The binder, a nanobody, covers a mostly helical surface of the FAD assembly factor SdhE from Alphaproteobacteria, where aromatic and aliphatic side chains lie among charged ones. All structures and binding outcomes here are computed, and none comes from an assay.

Target: MTEPKSLDFRKRRAAFRAWHRGTREADLMIGGFANAYLPEWDAAALDWFEALLEEQDVDVMAWAIGTQVVPARFESPWMEKLQRLDTISRTMR

Starting binder: QVQLQESGGGLVQAGGSLRLSCAASGRTISDLAMGWFRQAPGKEREFVATISASGGRIYYTDSVKGRFTISRDNAKNTVYLQMNSLKPDDTAVYYCAASDFGDVPIVGDYLVDYWGQGTQVTVSS

Modelled complex:
């Protein structure tokens, strides 16, 4: 099924937000994650990611690194991929 | 606003090389993210390579990594794709792409603001 035009618009906005966090470290982690996965995501994954982008970067990064417990609302297969981002660093080059 | 013109496509034997060029006009590329996409017959257009406006964020799709190199020459208002070790699977129409979001790598067609007309690359076995 062809994805609706609104999904492409949402992905475009999410990509912009992911790369404009305001610090180099957050841009690379969150932007790099978007680079790796956003192209293939459906609406459900995007709902999750858009919600994640509303959170403070210090929290998102702490969840990704494992220094804070992931809140139940963000537990997902996609969070697991974020937590393993450093194993895909060559795709971010 | 921006016109993109690809050149350098053609027929090449497997293992060979080609260099694609994308000349931009109407505006400088210095603030644009640039990229290359390709579309093989019967397939969706797919991301190949991208380079941010600063040149600091460069990404490749896995199937071309190590074989293709994207580069930009802002003085010539041109982006290049050096394609080495070409395989028949690389056969496609190659499109130059650009985005006004200069620091966002163009890893998907939803990010593209400007498309070129495409240039055919055919790799024979």
């Amino acid at each position: 099924m062809t994805e609706p035009k609104s999904l492409d618009f949402r992905k475009r906005r999410a990509a912009f937000r992911a790369w404009h966090r305001g610090t180099r470290e957050a841009d690379l982690m969150i932007g790099g994650f978007a680079n790796a996965y956003l192209p293939e995501w459906d609406a459900a994954a995007l709902d999750w990611f858009e919600a994640l982008l509303e959170e403070q970067d210090v929290d998102v990064m702490a969840w990704a690194i494992g220094t804070q417990v992931v809140p139940a609302r963000f537990e997902s297969p996609w969070m697991e991929k974020l937590q393993r981002l450093d194993t895909i660093s060559r795709t971010m080059r | 606003q921006v016109q993109l013109q690809e050149s350098g496509g053609g027929l090449v034997q497997a293992g060979g090389s080609l260099r694609l060029s994308c000349a931009a006009s109407g505006r400088t590329i210095s603030d644009l993210a640039m990229g290359w996409f390709r579309q093989a017959p019967g397939k969706e257009r797919e991301f190949v390579a991208t380079i941010s406006a600063s040149g600091g964020r460069i990404y490749y799709t896995d199937s071309v990594k190590g074989r293709f190199t994207i580069s930009r020459d802002n003085a010539k208002n041109t982006v290049y794709l050096q394609m080495n070790s070409l395989k028949p699977d690389d056969t496609a129409v190659y499109y130059c792409a650009a985005s006004d979001f200069g620091d966002v790598p163009i890893v998907g067609d939803y990010l593209v603001d400007y498309w070129g007309q495409g240039t055919q690359v055919t790799v024979s076995s």

Numbering runs sequentially along each chain and follows no antibody scheme. Each step makes two substitutions in the binder's template, meaning the best design so far.

## Step 1

Consider glutamate in place of Ile58, which grazes target Met92, and isoleucine in place of Pro105, which packs against target Trp19 and Asn35. Does predicted binding rise, fall or hold?

Prediction: It falls sharply, and no reliable pose emerges. Proline may brace the CDR3 loop, though the new charge in CDR2 could also hurt.

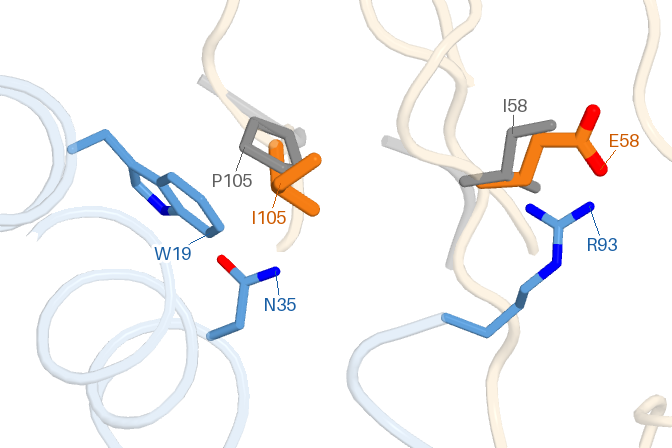
Isoleucine at 105 and glutamate at 58 near target Trp19 and Asn35, with old side chains gray, new ones orange and target residues blue. These views use one predicted model apiece and draw its polar contacts as dashes; only those that persist from model to model count as bonds in the text.

## Step 2

Take methionine in place of Pro105, on target Trp19 and Asn35, and proline in place of Val112, which brushes target Arg12. Which ranks higher, variant or template?

Prediction: The template, by far. The variant has no dependable pose; removing one proline and adding another may reshape CDR3.

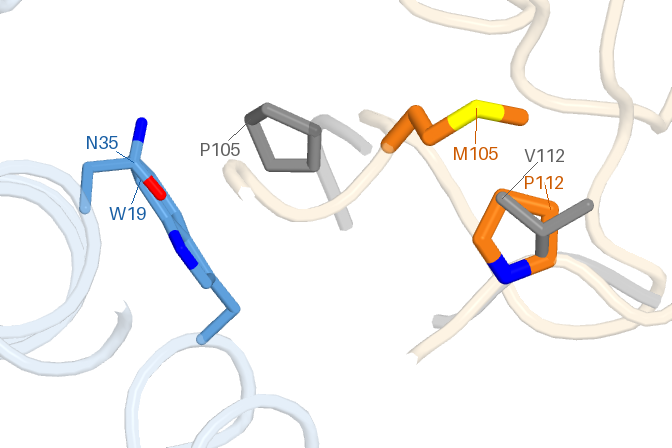
Methionine at 105 and proline at 112, with target Trp19 and Asn35.

## Step 3

Put isoleucine in place of Met34, which has no steady target contact, and leucine in place of Phe101, which rests on target Arg12 and Phe16. What happens to predicted affinity?

Prediction: It rises, and this variant becomes the template. Leu101 keeps both contacts, Ile34 makes none, and binder Leu111 loses touch with target Ala15. The contacts do not explain the gain.

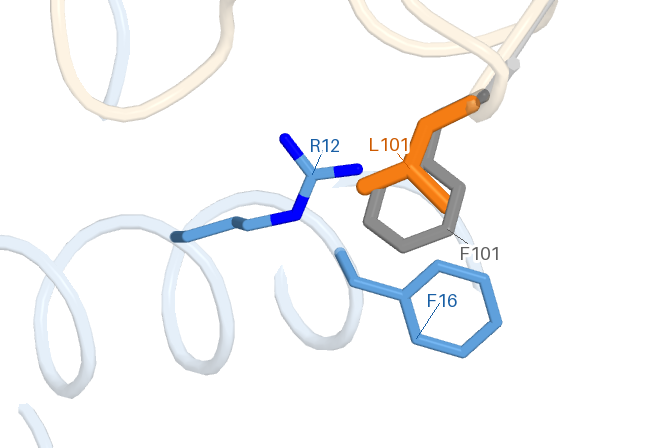
Leucine at 101, with target Arg12 and Phe16.

## Step 4

Consider leucine in place of Val107, on target Asn35, and isoleucine in place of Tyr110, which spans target Asp8, Lys11, Arg12 and Pro39. Does modelled binding rise, fall or hold?

Prediction: It falls steeply, with no convincing pose. Isoleucine probably cannot cover the same ground as a flat ring.

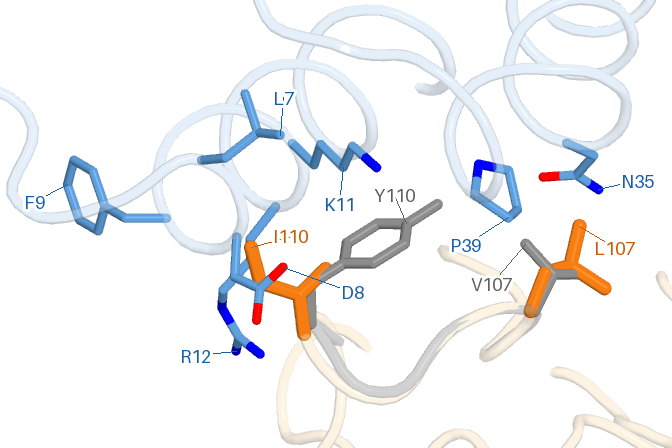
Isoleucine at 110 and leucine at 107, with target Lys11, Arg12, Asn35 and Pro39.

## Step 5

Take phenylalanine in place of Pro105, now on target Trp19 alone, and tryptophan in place of Tyr110, on target Asp8, Lys11, Arg12 and Pro39. Which design ranks higher?

Prediction: The template, by a wide margin. The variant cannot be placed reliably, perhaps because either larger ring crowds the interface.

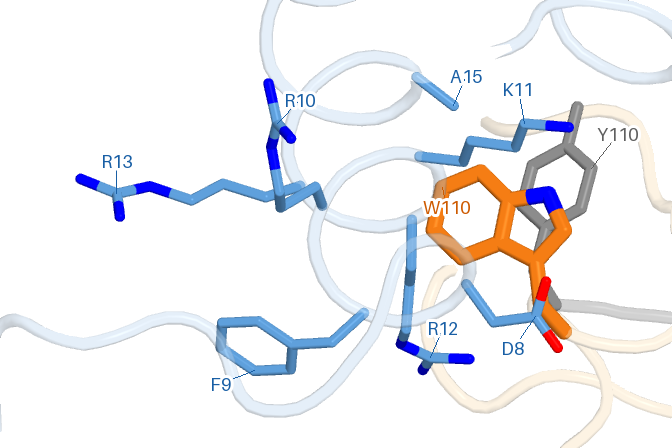
Tryptophan at 110, with target Asp8, Lys11 and Arg12.

## Step 6

Put asparagine in place of Tyr110, which covers target Asp8, Lys11, Arg12 and Pro39, and glutamine in place of Val112, at the edge of target Arg12. How does predicted affinity respond?

Prediction: It drops greatly, and the pose is uncertain. A small amide likely cannot replace the ring's broad packing.

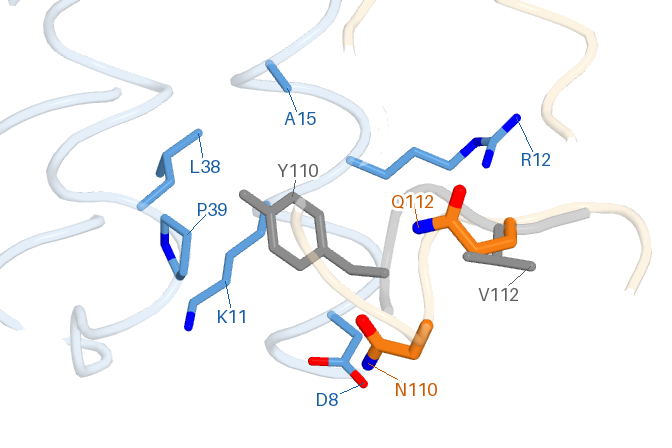
Asparagine at 110 and glutamine at 112, with target Lys11, Arg12 and Pro39.

## Step 7

Consider phenylalanine in place of Leu101, on target Arg12 and Phe16, and alanine in place of Val104, on target Ala15 and Trp19. Does predicted binding rise, fall or hold?

Prediction: It falls heavily, leaving no trustworthy pose. The starting design accommodates Phe101, so suspicion rests on alanine underfilling a hydrophobic spot.

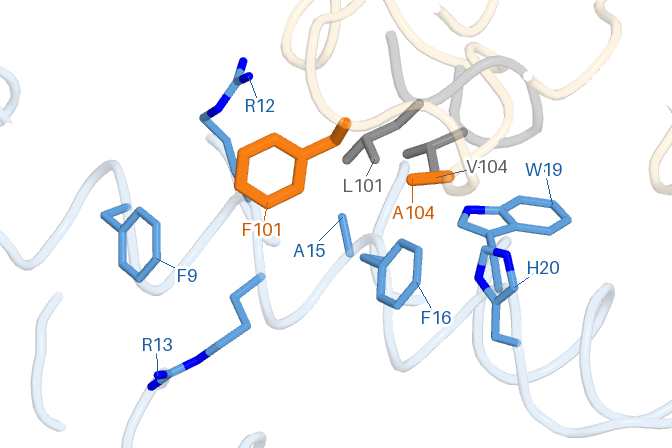
Phenylalanine at 101 and alanine at 104, with target Ala15, Phe16 and Trp19.

## Step 8

Take isoleucine in place of Ser99, which skims target Arg12, and histidine in place of Tyr110, on target Asp8, Lys11, Arg12 and Pro39. Which design ranks higher?

Prediction: The template, by far. The pose shifts, Ile99 still only skims Arg12, and His110 retains just Pro39. Binder Tyr59 gains packing on target Met92 and binder Asp100 a backbone hydrogen bond to Arg12, but these apparently cannot offset the lost coverage.

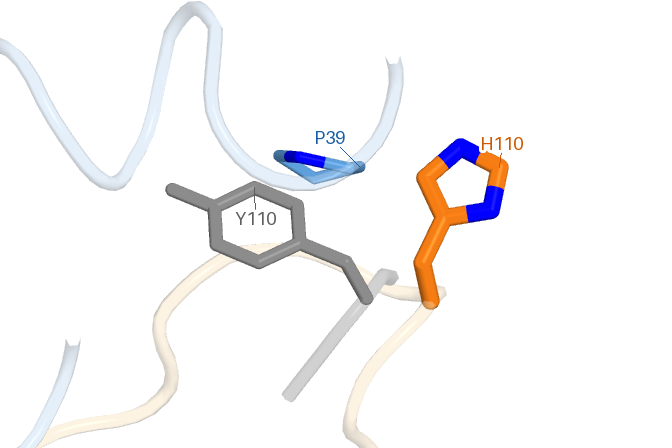
Histidine at 110, with target Pro39.

## Step 9

Put glycine in place of Arg57, which lies on target Trp19 and forms a salt bridge with target Asp27, and phenylalanine in place of Val104, on target Ala15 and Trp19. What happens to predicted affinity?

Prediction: It falls sharply, without a settled pose. Glycine gives up side-chain packing, and phenylalanine may overfill valine's space.

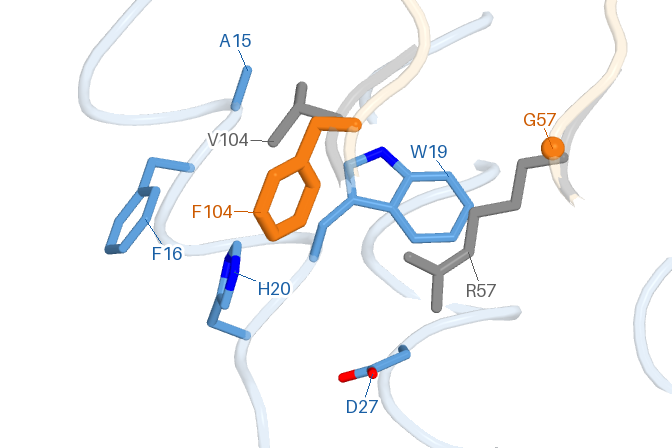
Phenylalanine at 104 and glycine at 57, with target Ala15, Trp19 and Asp27.

## Step 10

Consider arginine in place of both Ser54 and Gly55, CDR2 residues with no steady target contact. Does modelled binding rise, fall or hold?

Prediction: It rises, and both arginines enter the template. Arg54 makes no lasting contact, while Arg55 sits near the like charge of target Arg24. That would ordinarily repel, so the contacts leave the gain unexplained.

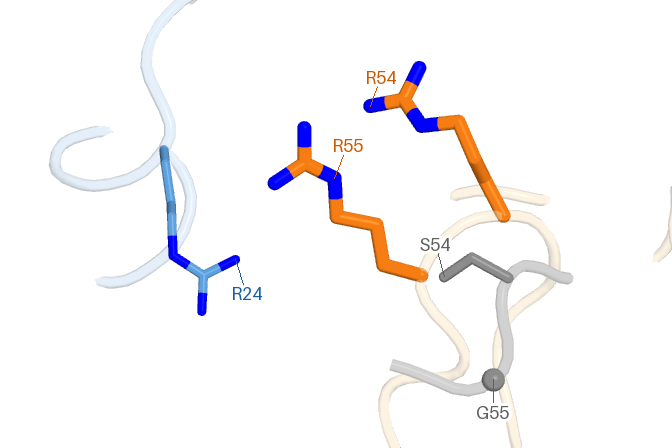
Arginines at 54 and 55, with target Arg24.

## Step 11

Take aspartate in place of Leu101, on target Arg12 and Phe16, and glutamate in place of Asp113, which forms a salt bridge with that arginine. Which design ranks higher?

Prediction: The template, by a long way. Asp101 keeps only Phe16, Glu113 has no steady contact, and binder Leu111 loses its backbone hydrogen bond to Arg12. Holding this arginine seems to take precise geometry as well as negative charge.

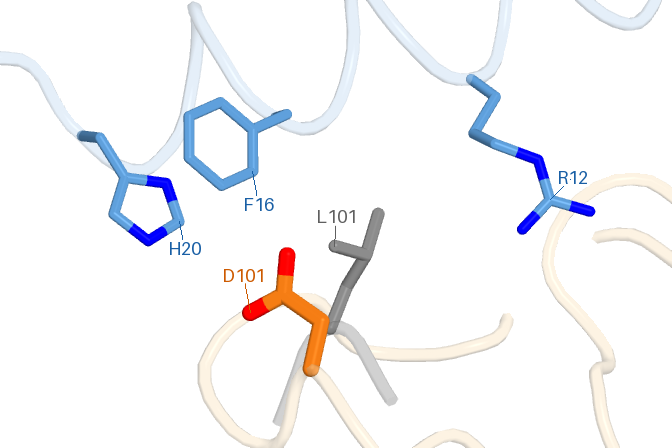
Aspartate at 101, with target Arg12 and Phe16.

## Step 12

Put isoleucine in place of Val104, on target Ala15 and Trp19, and phenylalanine in place of Tyr110, on target Asp8, Lys11, Arg12 and Pro39. How does predicted affinity respond?

Prediction: It falls, though less than in the earlier losses. Both keep their contacts; Ile104 adds target Phe16 and His20, and Phe110 adds target Leu38. More contact need not mean a better fit: the extra bulk or the missing hydroxyl may carry a cost.

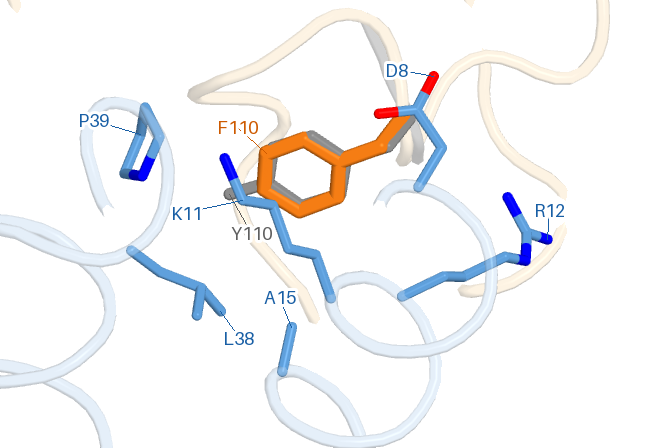
Phenylalanine at 110, with target Lys11, Arg12, Leu38 and Pro39.

## Step 13

Consider arginine in place of Tyr59, on target Trp19 and Asn35, and glycine in place of Leu101, on target Arg12 and Phe16. Does predicted binding rise, fall or hold?

Prediction: It falls steeply, with no reliable pose. Hydrophobic cover is probably lost over both target rings.

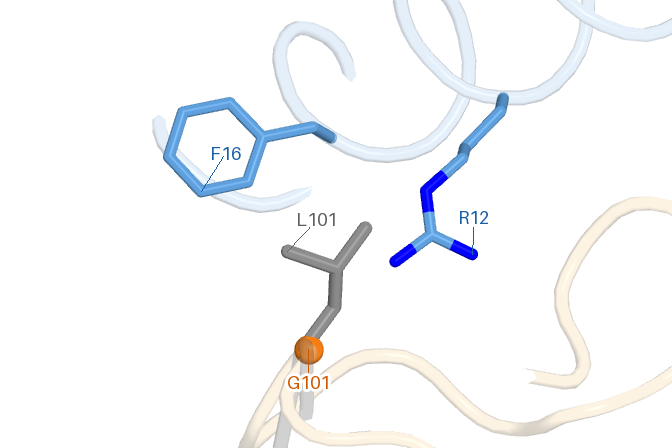
Glycine at 101, with target Arg12 and Phe16.

## Step 14

Take tryptophan in place of Ser99, which grazes target Arg12, and proline in place of Val104, on target Ala15 and Trp19. Which design ranks higher?

Prediction: The template, by far. The variant's placement is doubtful; tryptophan may crowd CDR3, or proline may distort it.

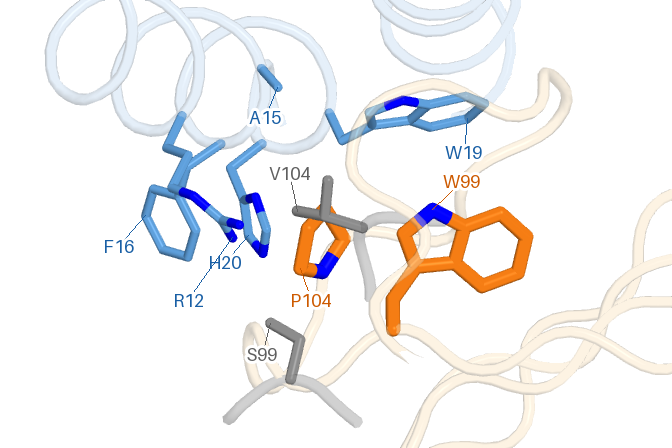
Proline at 104 and tryptophan at 99, with target Arg12, Ala15 and Trp19.

## Step 15

Put asparagine in place of Asp103, lightly touching target Trp19 and His20, and methionine in place of Tyr110, on target Asp8, Lys11, Arg12 and Pro39. What happens to predicted affinity?

Prediction: It drops greatly, and no clear pose remains. Flexible methionine may be a poor stand-in for a rigid ring, though the lost charge could contribute.

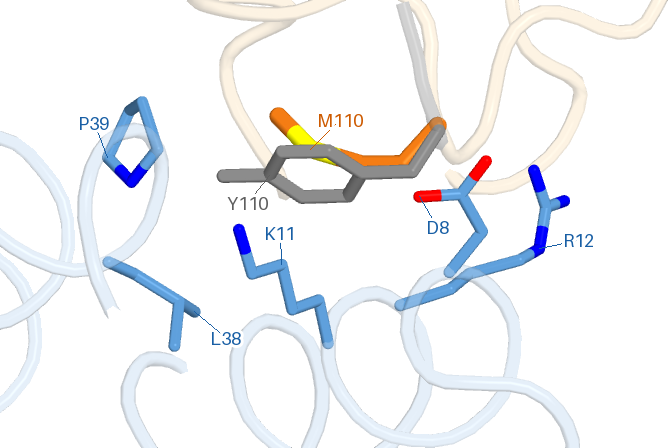
Methionine at 110, with target Asp8, Lys11, Arg12 and Pro39.

## Step 16

Consider asparagine in place of Leu101, on target Arg12 and Phe16, and arginine in place of Leu111, which packs against that Arg12 and hydrogen-bonds to it through the backbone. Does modelled binding rise, fall or hold?

Prediction: It falls heavily, with no dependable pose. Two nonpolar contacts turn polar, and the new arginine may repel the target's.

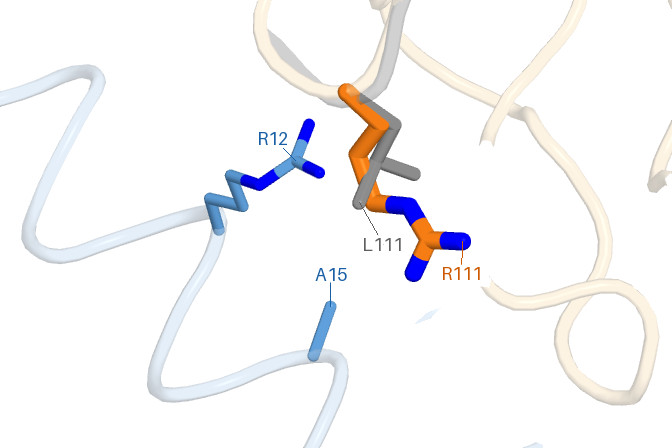
Arginine at 111, with target Arg12 and Ala15.

## Step 17

Take arginine in place of Ser99 and leucine in place of Val112, both on the fringe of target Arg12. Which design ranks higher?

Prediction: The template, by a wide margin. The variant finds no convincing pose, possibly through crowding or charge repulsion near Arg12.

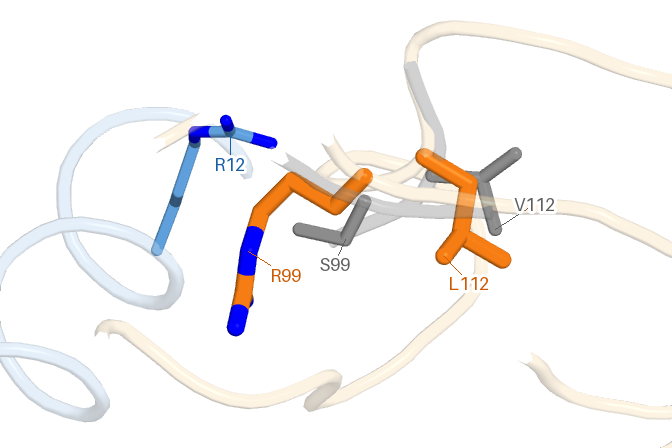
Arginine at 99 and leucine at 112, with target Arg12.

## Step 18

Put histidine in place of Tyr110, on target Asp8, Lys11, Arg12 and Pro39, and glutamate in place of Asp113, the salt-bridge partner of Arg12. How does predicted affinity respond?

Prediction: It falls sharply, and the pose is unresolved. Each substitution accompanied lost Arg12 contact earlier, so both may loosen that hold.

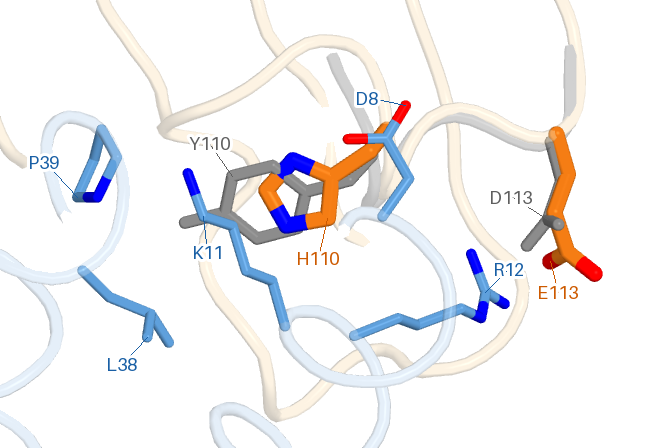
Histidine at 110 and glutamate at 113, with target Lys11, Arg12 and Pro39.

## Step 19

Consider threonine in place of Ser52, which has no steady target contact, and tyrosine in place of Arg57, now on target Trp19 and near the like charge of target Arg24. Does predicted binding rise, fall or hold?

Prediction: It rises, and the variant becomes the template. Tyr57 keeps Trp19 and adds target Leu28, while Thr52 makes no steady contact. Added nonpolar packing and less repulsion are plausible reasons, though threonine may help indirectly.

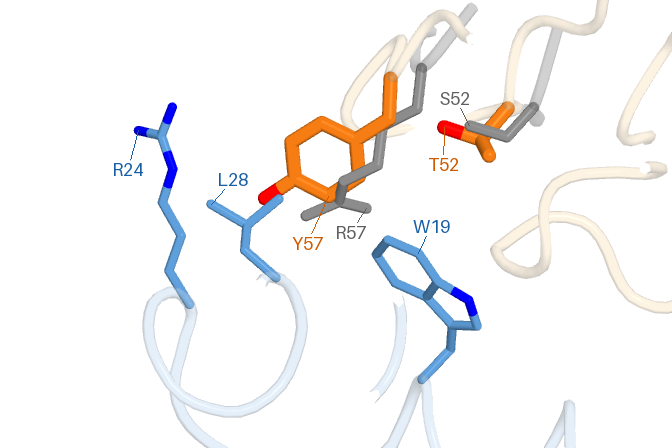
Tyrosine at 57 and threonine at 52, with target Trp19, Arg24 and Leu28.

## What the target wants

The best design carries Ile34, Thr52, Arg54, Arg55, Tyr57 and Leu101. Its interface is modelled with confidence, and its predicted binding is far better than the starting binder's.

Final binder: QVQLQESGGGLVQAGGSLRLSCAASGRTISDLAIGWFRQAPGKEREFVATITARRGYIYYTDSVKGRFTISRDNAKNTVYLQMNSLKPDDTAVYYCAASDLGDVPIVGDYLVDYWGQGTQVTVSS

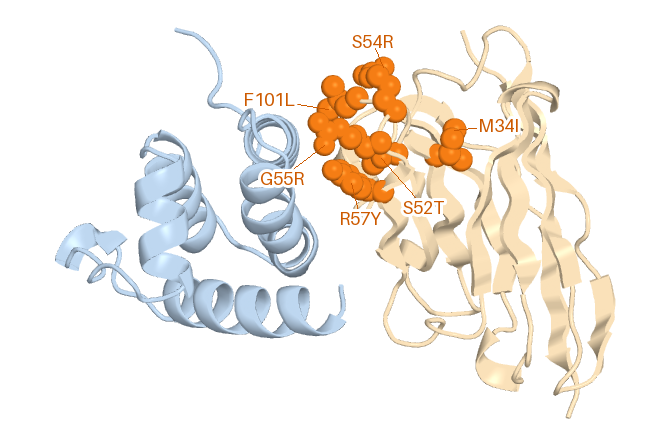
The final complex, target pale blue and binder pale orange, with substituted side chains as orange spheres.

Because substitutions come in pairs, preferences at single positions are inferences. Around target Trp19, the predictions favor binder tyrosines at 57 and 59, a compact valine at 104 and proline at 105, with Val107 nearby on target Asn35 and Pro39. Around target Arg12, they favor hydrophobic Leu101, which also covers target Phe16, Leu111 with its backbone hydrogen bond, and the short acid Asp113. Binder Tyr110 spans target Asp8, Lys11, Arg12 and Pro39, and every variant that replaces it fares worse.

The predictions argue against tiny or polar residues at binder position 101, resizing Val104, replacing Pro105, lengthening Asp113, and adding bulk or positive charge beside target Arg12. All the predicted gains leave the CDR3 sequence from 103 to 113 intact.